Biochemist: The target is a YbjN domain-containing protein from Hyphomonadaceae: MKPVYAVAAMLTLAGAASAQATVQSVTLQDLERFATDAGHEVVAFGETTENSLRAETPNGVTYYMEGTACDDGACRGIIMSSRFQATDAVTLDKVNRANLERAAVSVWRLEESVGVSRYVILDGGMSEANIKINLDNFLAIVPGVVEYFFEQ

The starting minibinder is: SEDEEIPASMFKGMLTEKALEESAKNAGLSTEPVEKEETFTSEEVKKILKKLKEYFKENTGYEN

Backbone model:
Amino acid sequence: MKPVYAVAAMLTLAGAASAQATVQSVTLQDLERFATDAGHEVVAFGETTENSLRAETPNGVTYYMEGTACDDGACRGIIMSSRFQATDAVTLDKVNRANLERAAVSVWRLEESVGVSRYVILDGGMSEANIKINLDNFLAIVPGVVEYFFEQ
Amino acid sequence: SEDEEIPASMFKGMLTEKALEESAKNAGLSTEPVEKEETFTSEEVKKILKKLKEYFKENTGYEN
């Protein structure tokens, strides 16, 4: 029985890397980088959980990012949030209306605090560009949510 | 109605006092420092929020 040598030309295919690189988790250091890359100032760490930061936009809007579902500092989710103080205008009916009218945020009241938040899930893979887009989009929504409470 | 008084402290946690003063000035409201005890009408709050929305539209491309 003769051995058959298959002479295959080794063609190194440089696969087109048209797909964006993705991450399935982030660290607090990554969250800081996302804020500073957007031109924001990180002003505090660890105020809510060990994987949280507080930041300010150049026009002075305060917000939080918190890593969630964390394993040794690698977090599979991100909560983005901003808060303001309730007035008598902040009724549960208006909170419900705000949730009905705003895409991809949760609006809530707890005692005298009102919050707007967005949860970003990373488990399936997400590009860092999309994480930064989620942050930009979230922040652009916040003033409009506050406005709902002052409509008649 | 339009005569509702909304305390400036409503913005606490969202805007610093300096940022609130700048946003109010940009909205054409009083140039006096905004104090915690000061109030705004509903229309004045809307003007401040409009300036915040304009900033984010310019800087992110998102409108809301």
């Amino acid at each position: 029985m003769k051995p058959v040598y298959a002479v295959a030309a080794m063609l190194t295919l440089a696969g087109a890397a048209s797909a964006q690189a993705t991450v399935q988790s982030v660290t607090l250091q990554d969250l800081e980088r996302f804020a500073t890359d957007a031109g924001h100032e990180v002003v505090a760490f660890g105020e809510t959980t060990e994987n949280s930061l507080r930041a300010e936009t150049p026009n002075g809007v305060t917000y939080y990012m918190e890593g969630t579902a964390c394993d040794d500092g690698a977090c599979r989710g991100i909560i983005m949030s901003s808060r303001f103080q309730a007035t008598d205008a902040v009724t549960l009916d208006k909170v419900n209306r705000a949730n009905l009218e705003r895409a991809a945020v949760s609006v809530w009241r707890l005692e005298e605090s009102v919050g707007v938040s967005r949860y970003v899930i990373l488990d399936g893979g997400m590009s860092e560009a999309n994480i930064k887009i989620n942050l930009d989009n979230f922040l652009a929504i916040v003033p409009g949510v506050v406005e709902y409470f002052f409509e008649q | 109605s339009e005569d509702e008084e909304i305390p400036a402290s409503m913005f606490k946690g969202m805007l610093t006092e300096k940022a609130l003063e700048e946003s109010a000035k940009n909205a054409g409201l009083s140039t006096e420092p905004v104090e915690k005890e000061e109030t705004f009408t509903s229309e004045e709050v809307k003007k401040i929020l409009k300036k915040l929305k304009e900033y984010f539209k310019e800087n992110t491309g998102y409108e809301n």

Structural biologist: Every structure and outcome here is a computed prediction, untested by experiment.

Biochemist: What does M10→L/Y62→F do to the binder?

Structural biologist: Computed binding goes down sharply, leaving no reliable pose. In the parent, our best design so far, loop residue M10 nestles against target F84, T87, V146 and F150, while Y62, in the tail, meets target I133, D136 and N137. Branched leucine may fit poorly, or those polar neighbours may favor tyrosine's hydroxyl; this step cannot separate the two.

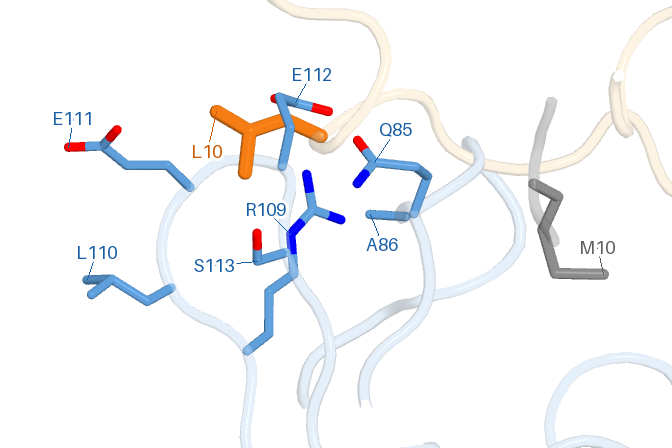
M10→L overlaid on the parent's pose, with the old side chain gray, the new one orange, and target Q85, A86 and R109 to S113 blue. Dashes in these pictures mark polar contacts in a single prediction; some don't hold up in repeat predictions, and the text doesn't count them.

Biochemist: What about K12→Q?

Structural biologist: It comes out far behind in the prediction, with no dependable placement. This loop lysine only grazes target R83, F84 and Q85, so its contacts don't explain the loss.

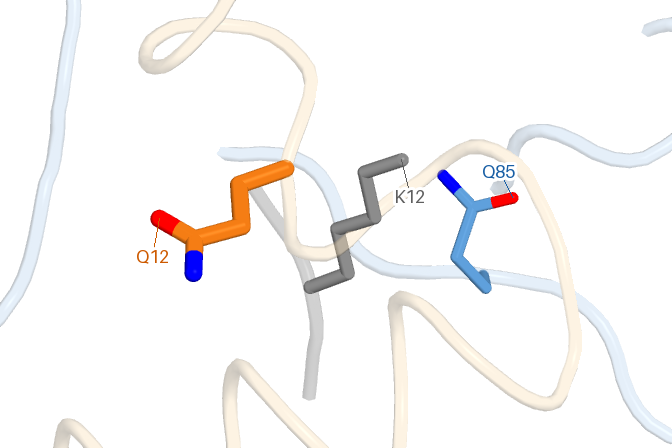
K12→Q overlaid on the parent's pose, beside target Q85.

Biochemist: And Y55→T?

Structural biologist: Predicted affinity falls steeply, and the pose becomes uncertain. Y55, on the binder's third helix, rests against target loop residues P58 and N59. Aromatic rings stack well on proline, and threonine is probably too short to cover that surface.

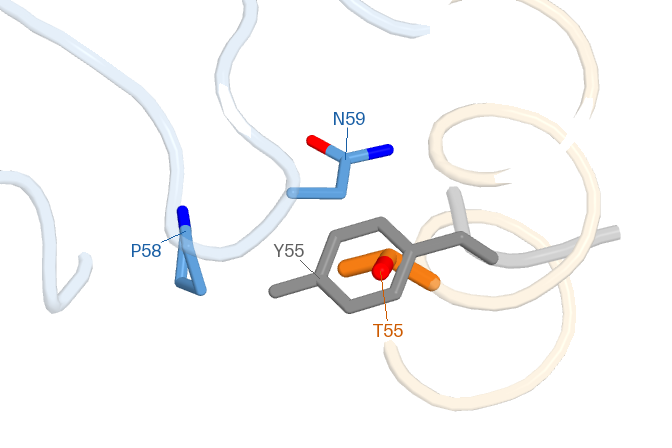
Y55→T beside target P58 and N59.

Biochemist: How does S9→E fare?

Structural biologist: It badly underperforms in silico, giving no convincing complex. The loop serine merely brushes target Q85. Glutamate adds bulk and charge, but the contacts offer no clear explanation.

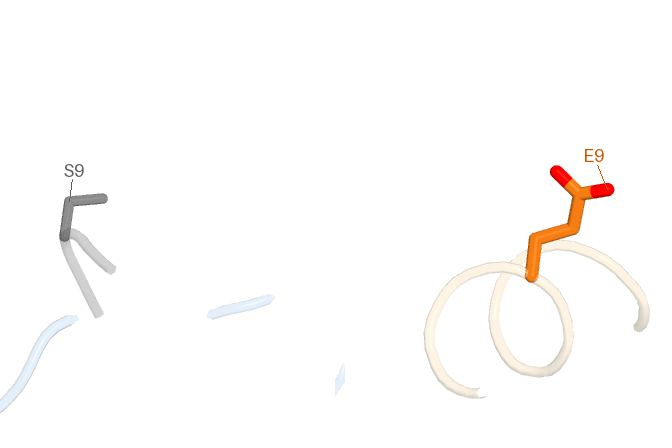
S9→E overlaid on the parent's pose, with no target residue close enough to draw.

Biochemist: What happens with I6→T/T16→Q?

Structural biologist: Computed binding goes far down, and the binder cannot be placed reliably. Its strand residue I6 leans on target F150, while loop residue T16 skims target E56 and G60. Losing a greasy partner for the aromatic ring could hurt, though so could the longer glutamine.

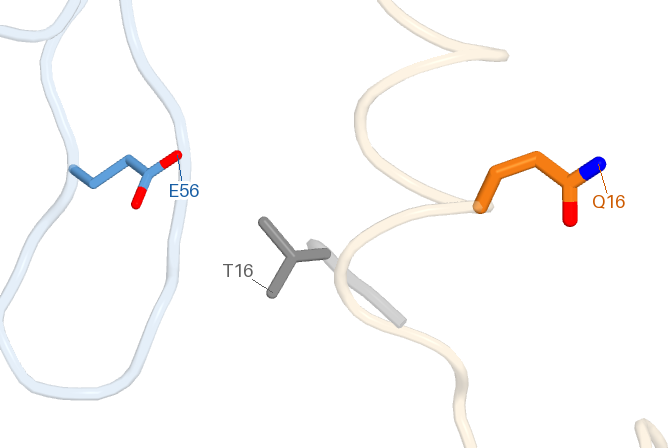
T16→Q overlaid on the parent's pose, near target E56.

Biochemist: And V45→F/K53→N?

Structural biologist: Predicted affinity falls heavily, with no trustworthy pose. On the parent's third helix, V45 touches target F150, and K53 lies against target P143 while forming a salt bridge with E147. Phenylalanine may crowd its neighbour, and short, neutral asparagine cannot make that bridge. Either could be responsible.

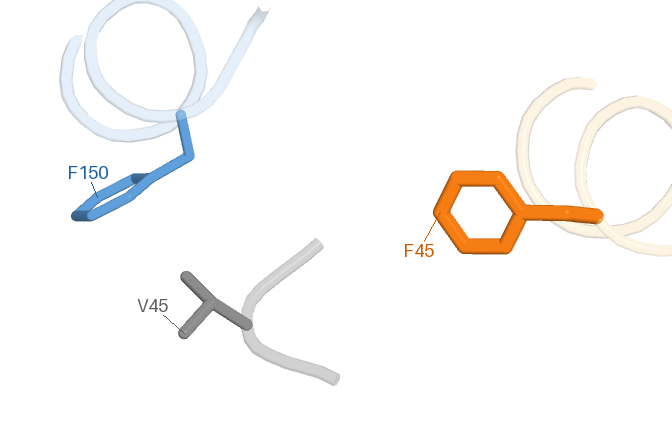
V45→F overlaid on the parent's pose, beside target F150.

Biochemist: What does N64→K do?

Structural biologist: It comes out about level in the prediction, so the parent stays. The terminal asparagine sits against target I141, whereas lysine only brushes target R102, N137 and I141. That contact seems to matter little.

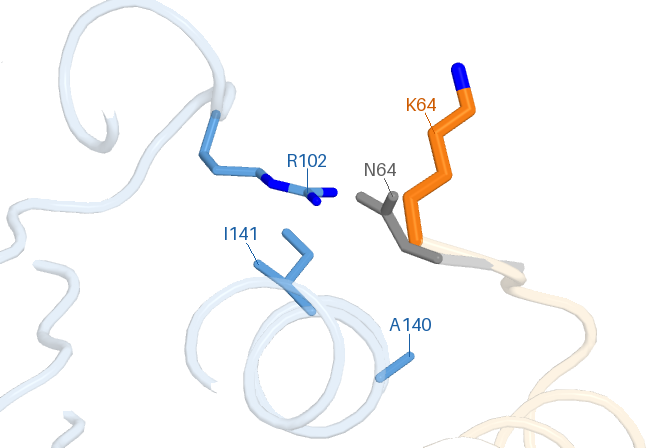
N64→K near target R102, A140 and I141.

Biochemist: How about G13→K/L49→E?

Structural biologist: The pair severely underperforms in silico and has no credible pose. L49, on the third helix, covers target P143, V146 and E147, so glutamate would put charge on a largely hydrophobic patch beside another acid. Loop residue G13 hardly meets target T62 and R83, but losing its flexibility could also contribute.

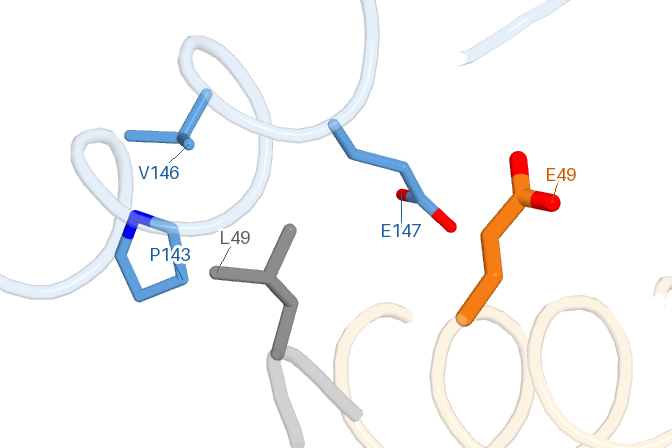
L49→E overlaid on the parent's pose, facing target P143, V146 and E147.

Biochemist: And S42→T?

Structural biologist: Predicted affinity rises, and this becomes the parent. On the third helix, serine's hydrogen bond to the backbone of target F150 gives way to a light touch from threonine, while binder M10 loses contact with target V146. The added methyl may suit the aromatic ring, but these contacts don't account for the gain.

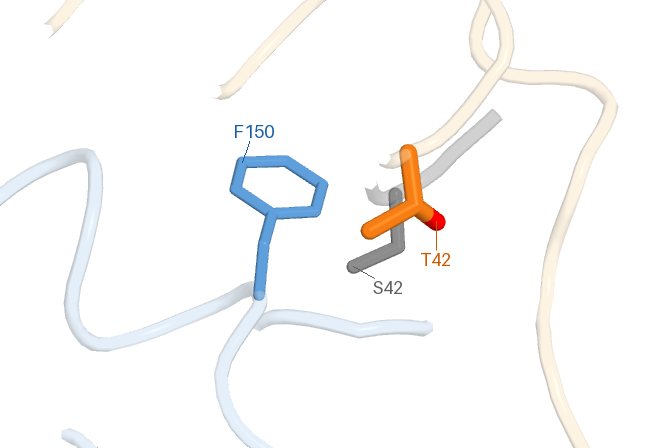
S42→T beside target F150.

Biochemist: What does T16→S do on that parent?

Structural biologist: It comes out ahead in the prediction and is kept. In this parent, T16 lies against target E56 and G60, with a backbone hydrogen bond to the latter; the smaller serine only grazes both. Elsewhere, binder M10 regains target V146 and binder M14 loses target F84 and V142, among other shifts, leaving no obvious cause.

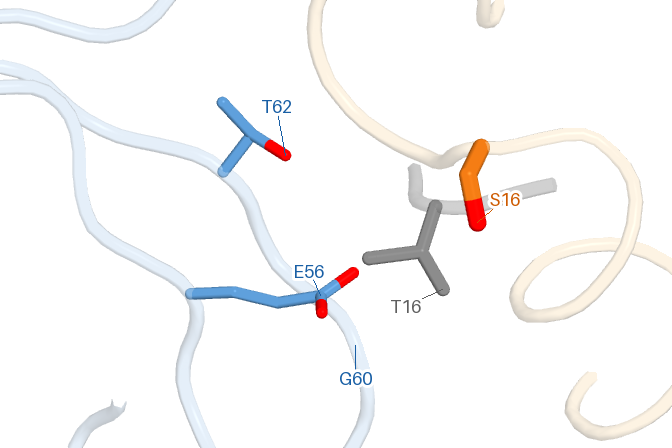
T16→S near target E56, G60 and T62.

Biochemist: What about A19→G/K46→L?

Structural biologist: Computed binding goes up, and both changes carry forward. On the third helix, leucine settles against target E147 and F150, which lysine scarcely reaches. On the first, glycine loosens alanine's contact with target G60, while binder S16 gains hydrogen bonds to target E56 and G60. Better hydrophobic coverage is a plausible reason, but neither change is isolated.

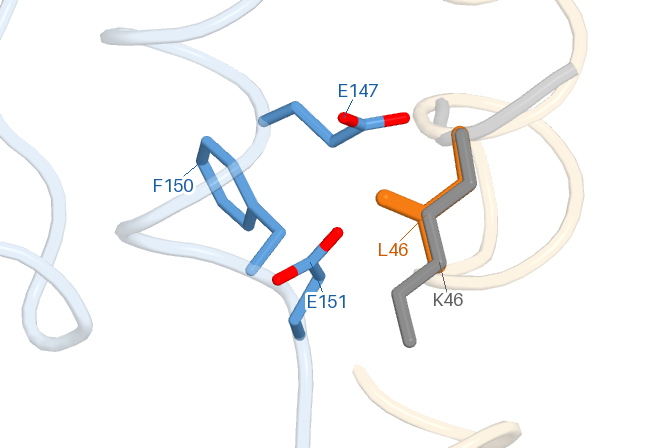
K46→L beside target E147, F150 and E151.

Biochemist: And S16→T here?

Structural biologist: Predicted affinity holds about steady, so serine stays. Threonine trades the hydrogen bond to target E56 for close contact with E56 and G60, retaining the backbone bond. The two arrangements appear comparable.

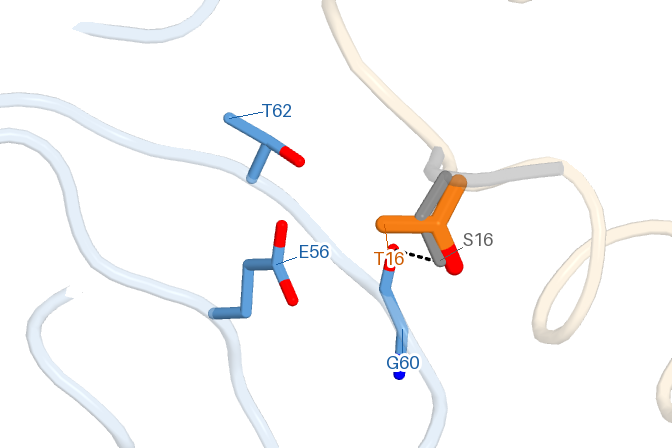
S16→T near target E56, G60 and T62.

Biochemist: How does S1→E/T60→S fare?

Structural biologist: It underperforms in silico and is dropped. Binder position 1 makes no lasting target contact either way. T60, on the third helix, rests on target D136, whereas serine only skims D136 and A140. The missing methyl may be the cost, though the added charge cannot be excluded.

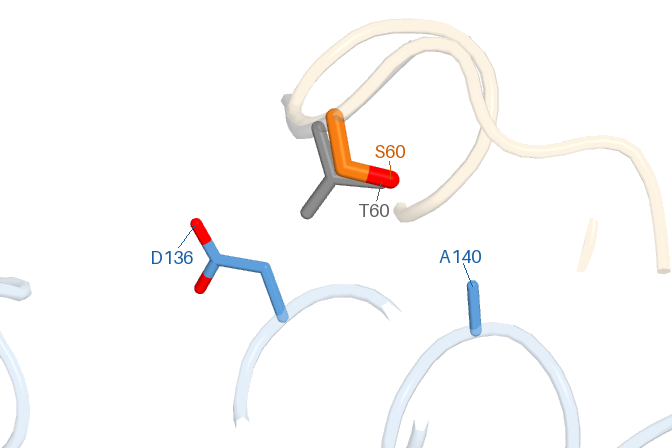
T60→S beside target D136 and A140.

Biochemist: What happens with K12→A/K53→M?

Structural biologist: Computed binding goes down drastically, leaving the pose unresolved. Methionine cannot reproduce K53's salt bridge to target E147. However, replacing binder K12 with glutamine is damaging by itself, despite its faint contacts, so losing either lysine could matter.

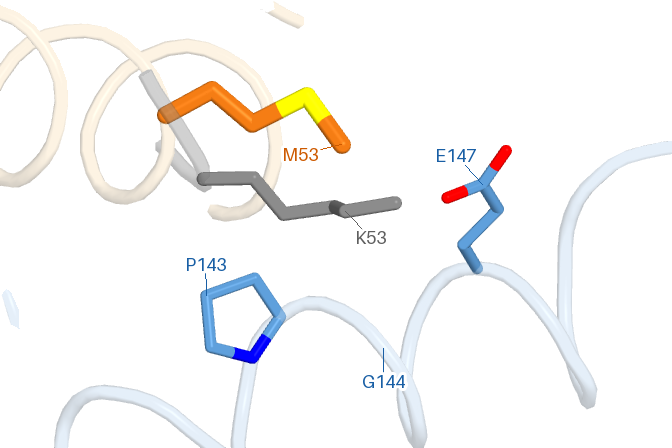
K53→M near target P143, G144 and E147.

Biochemist: And S16→T/E35→L?

Structural biologist: The pair outperforms the parent in silico and replaces it. Threonine again fits against target E56 and G60, now adding another hydrogen bond to the G60 backbone. Binder position 35, on the second helix, has no persistent target contact before or after. Since S16→T alone is neutral, leucine seems to tip the balance, perhaps by stabilizing the binder's fold.

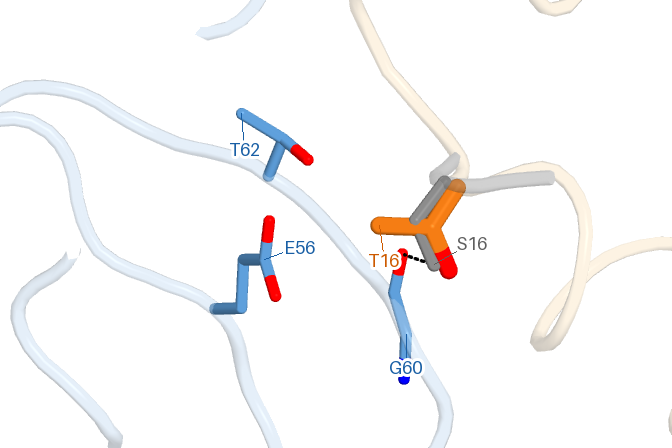
S16→T beside target E56, G60 and T62.

Biochemist: What does L46→K/L52→G do?

Structural biologist: It comes out behind in the prediction, so both leucines stay. Lysine still touches target F150 and hydrogen-bonds to its backbone, but loses contact with E147. Glycine largely gives up L52's contact with target P143 and may loosen the third helix. Binder T42 also slips off target F150. Either change could contribute.

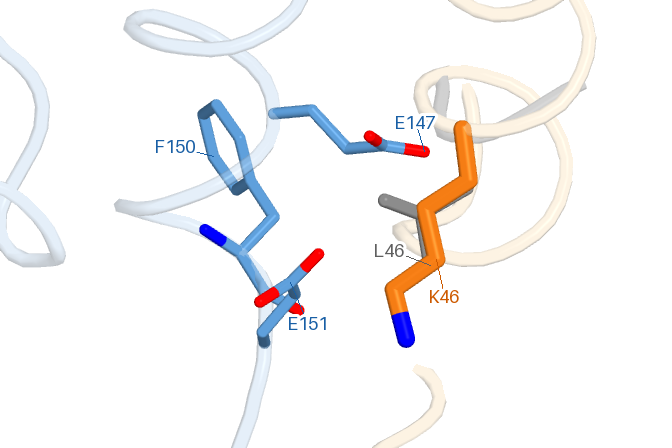
L46→K near target E147, F150 and E151.

Biochemist: How about K53→Q?

Structural biologist: Computed binding is essentially unchanged, and the parent stands. Glutamine stays against target P143 and hydrogen-bonds to E147, while binder K50 takes over the salt bridge, which probably compensates.

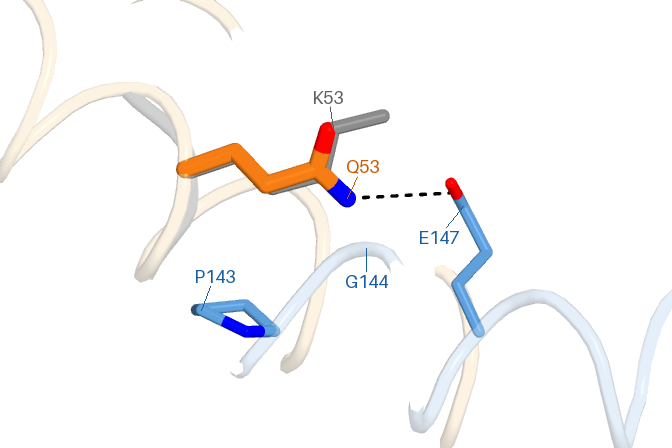
K53→Q beside target P143, G144 and E147.

Biochemist: Which design is best overall?

Structural biologist: The one carrying A19→G/E35→L/S42→T/K46→L, with threonine back at position 16. It comes out far ahead of the start in the prediction, with a confidently modelled interface.

Its sequence is: SEDEEIPASMFKGMLTEKGLEESAKNAGLSTEPVLKEETFTTEEVLKILKKLKEYFKENTGYEN

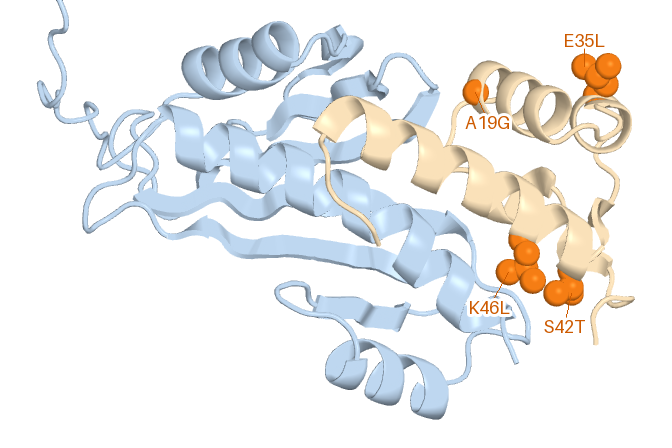
The whole final complex, with the target pale blue, the binder pale orange and side chains that differ from the start as orange spheres.

Biochemist: So what does this target want from a binder?

Structural biologist: The predictions favor hydrophobic coverage of the target's helical surface from L139 to F150. Binder I6, T42, V45 and L46 surround target F150, while binder L49, L52 and F56 cover the area around target P143. Binder M10 and M14 add flexible nonpolar side chains and pair their backbones with the target's strands at Q85, T62 and R83.

Around that core, they favor an aromatic at binder position 55 against target P58, serine or threonine at 16 near target G60, and a long polar side chain at 53, with a lysine available for target E147. Leucine is preferred at binder position 35, and S9 and K12 are worth keeping despite their sparse contacts.

They disfavor shrinking binder Y55 to threonine. Less certainly, because the evidence comes from paired changes, they argue against charge at binder positions 46 and 49, extra bulk at 45, and trimming the side chains at 6, 52 and 60.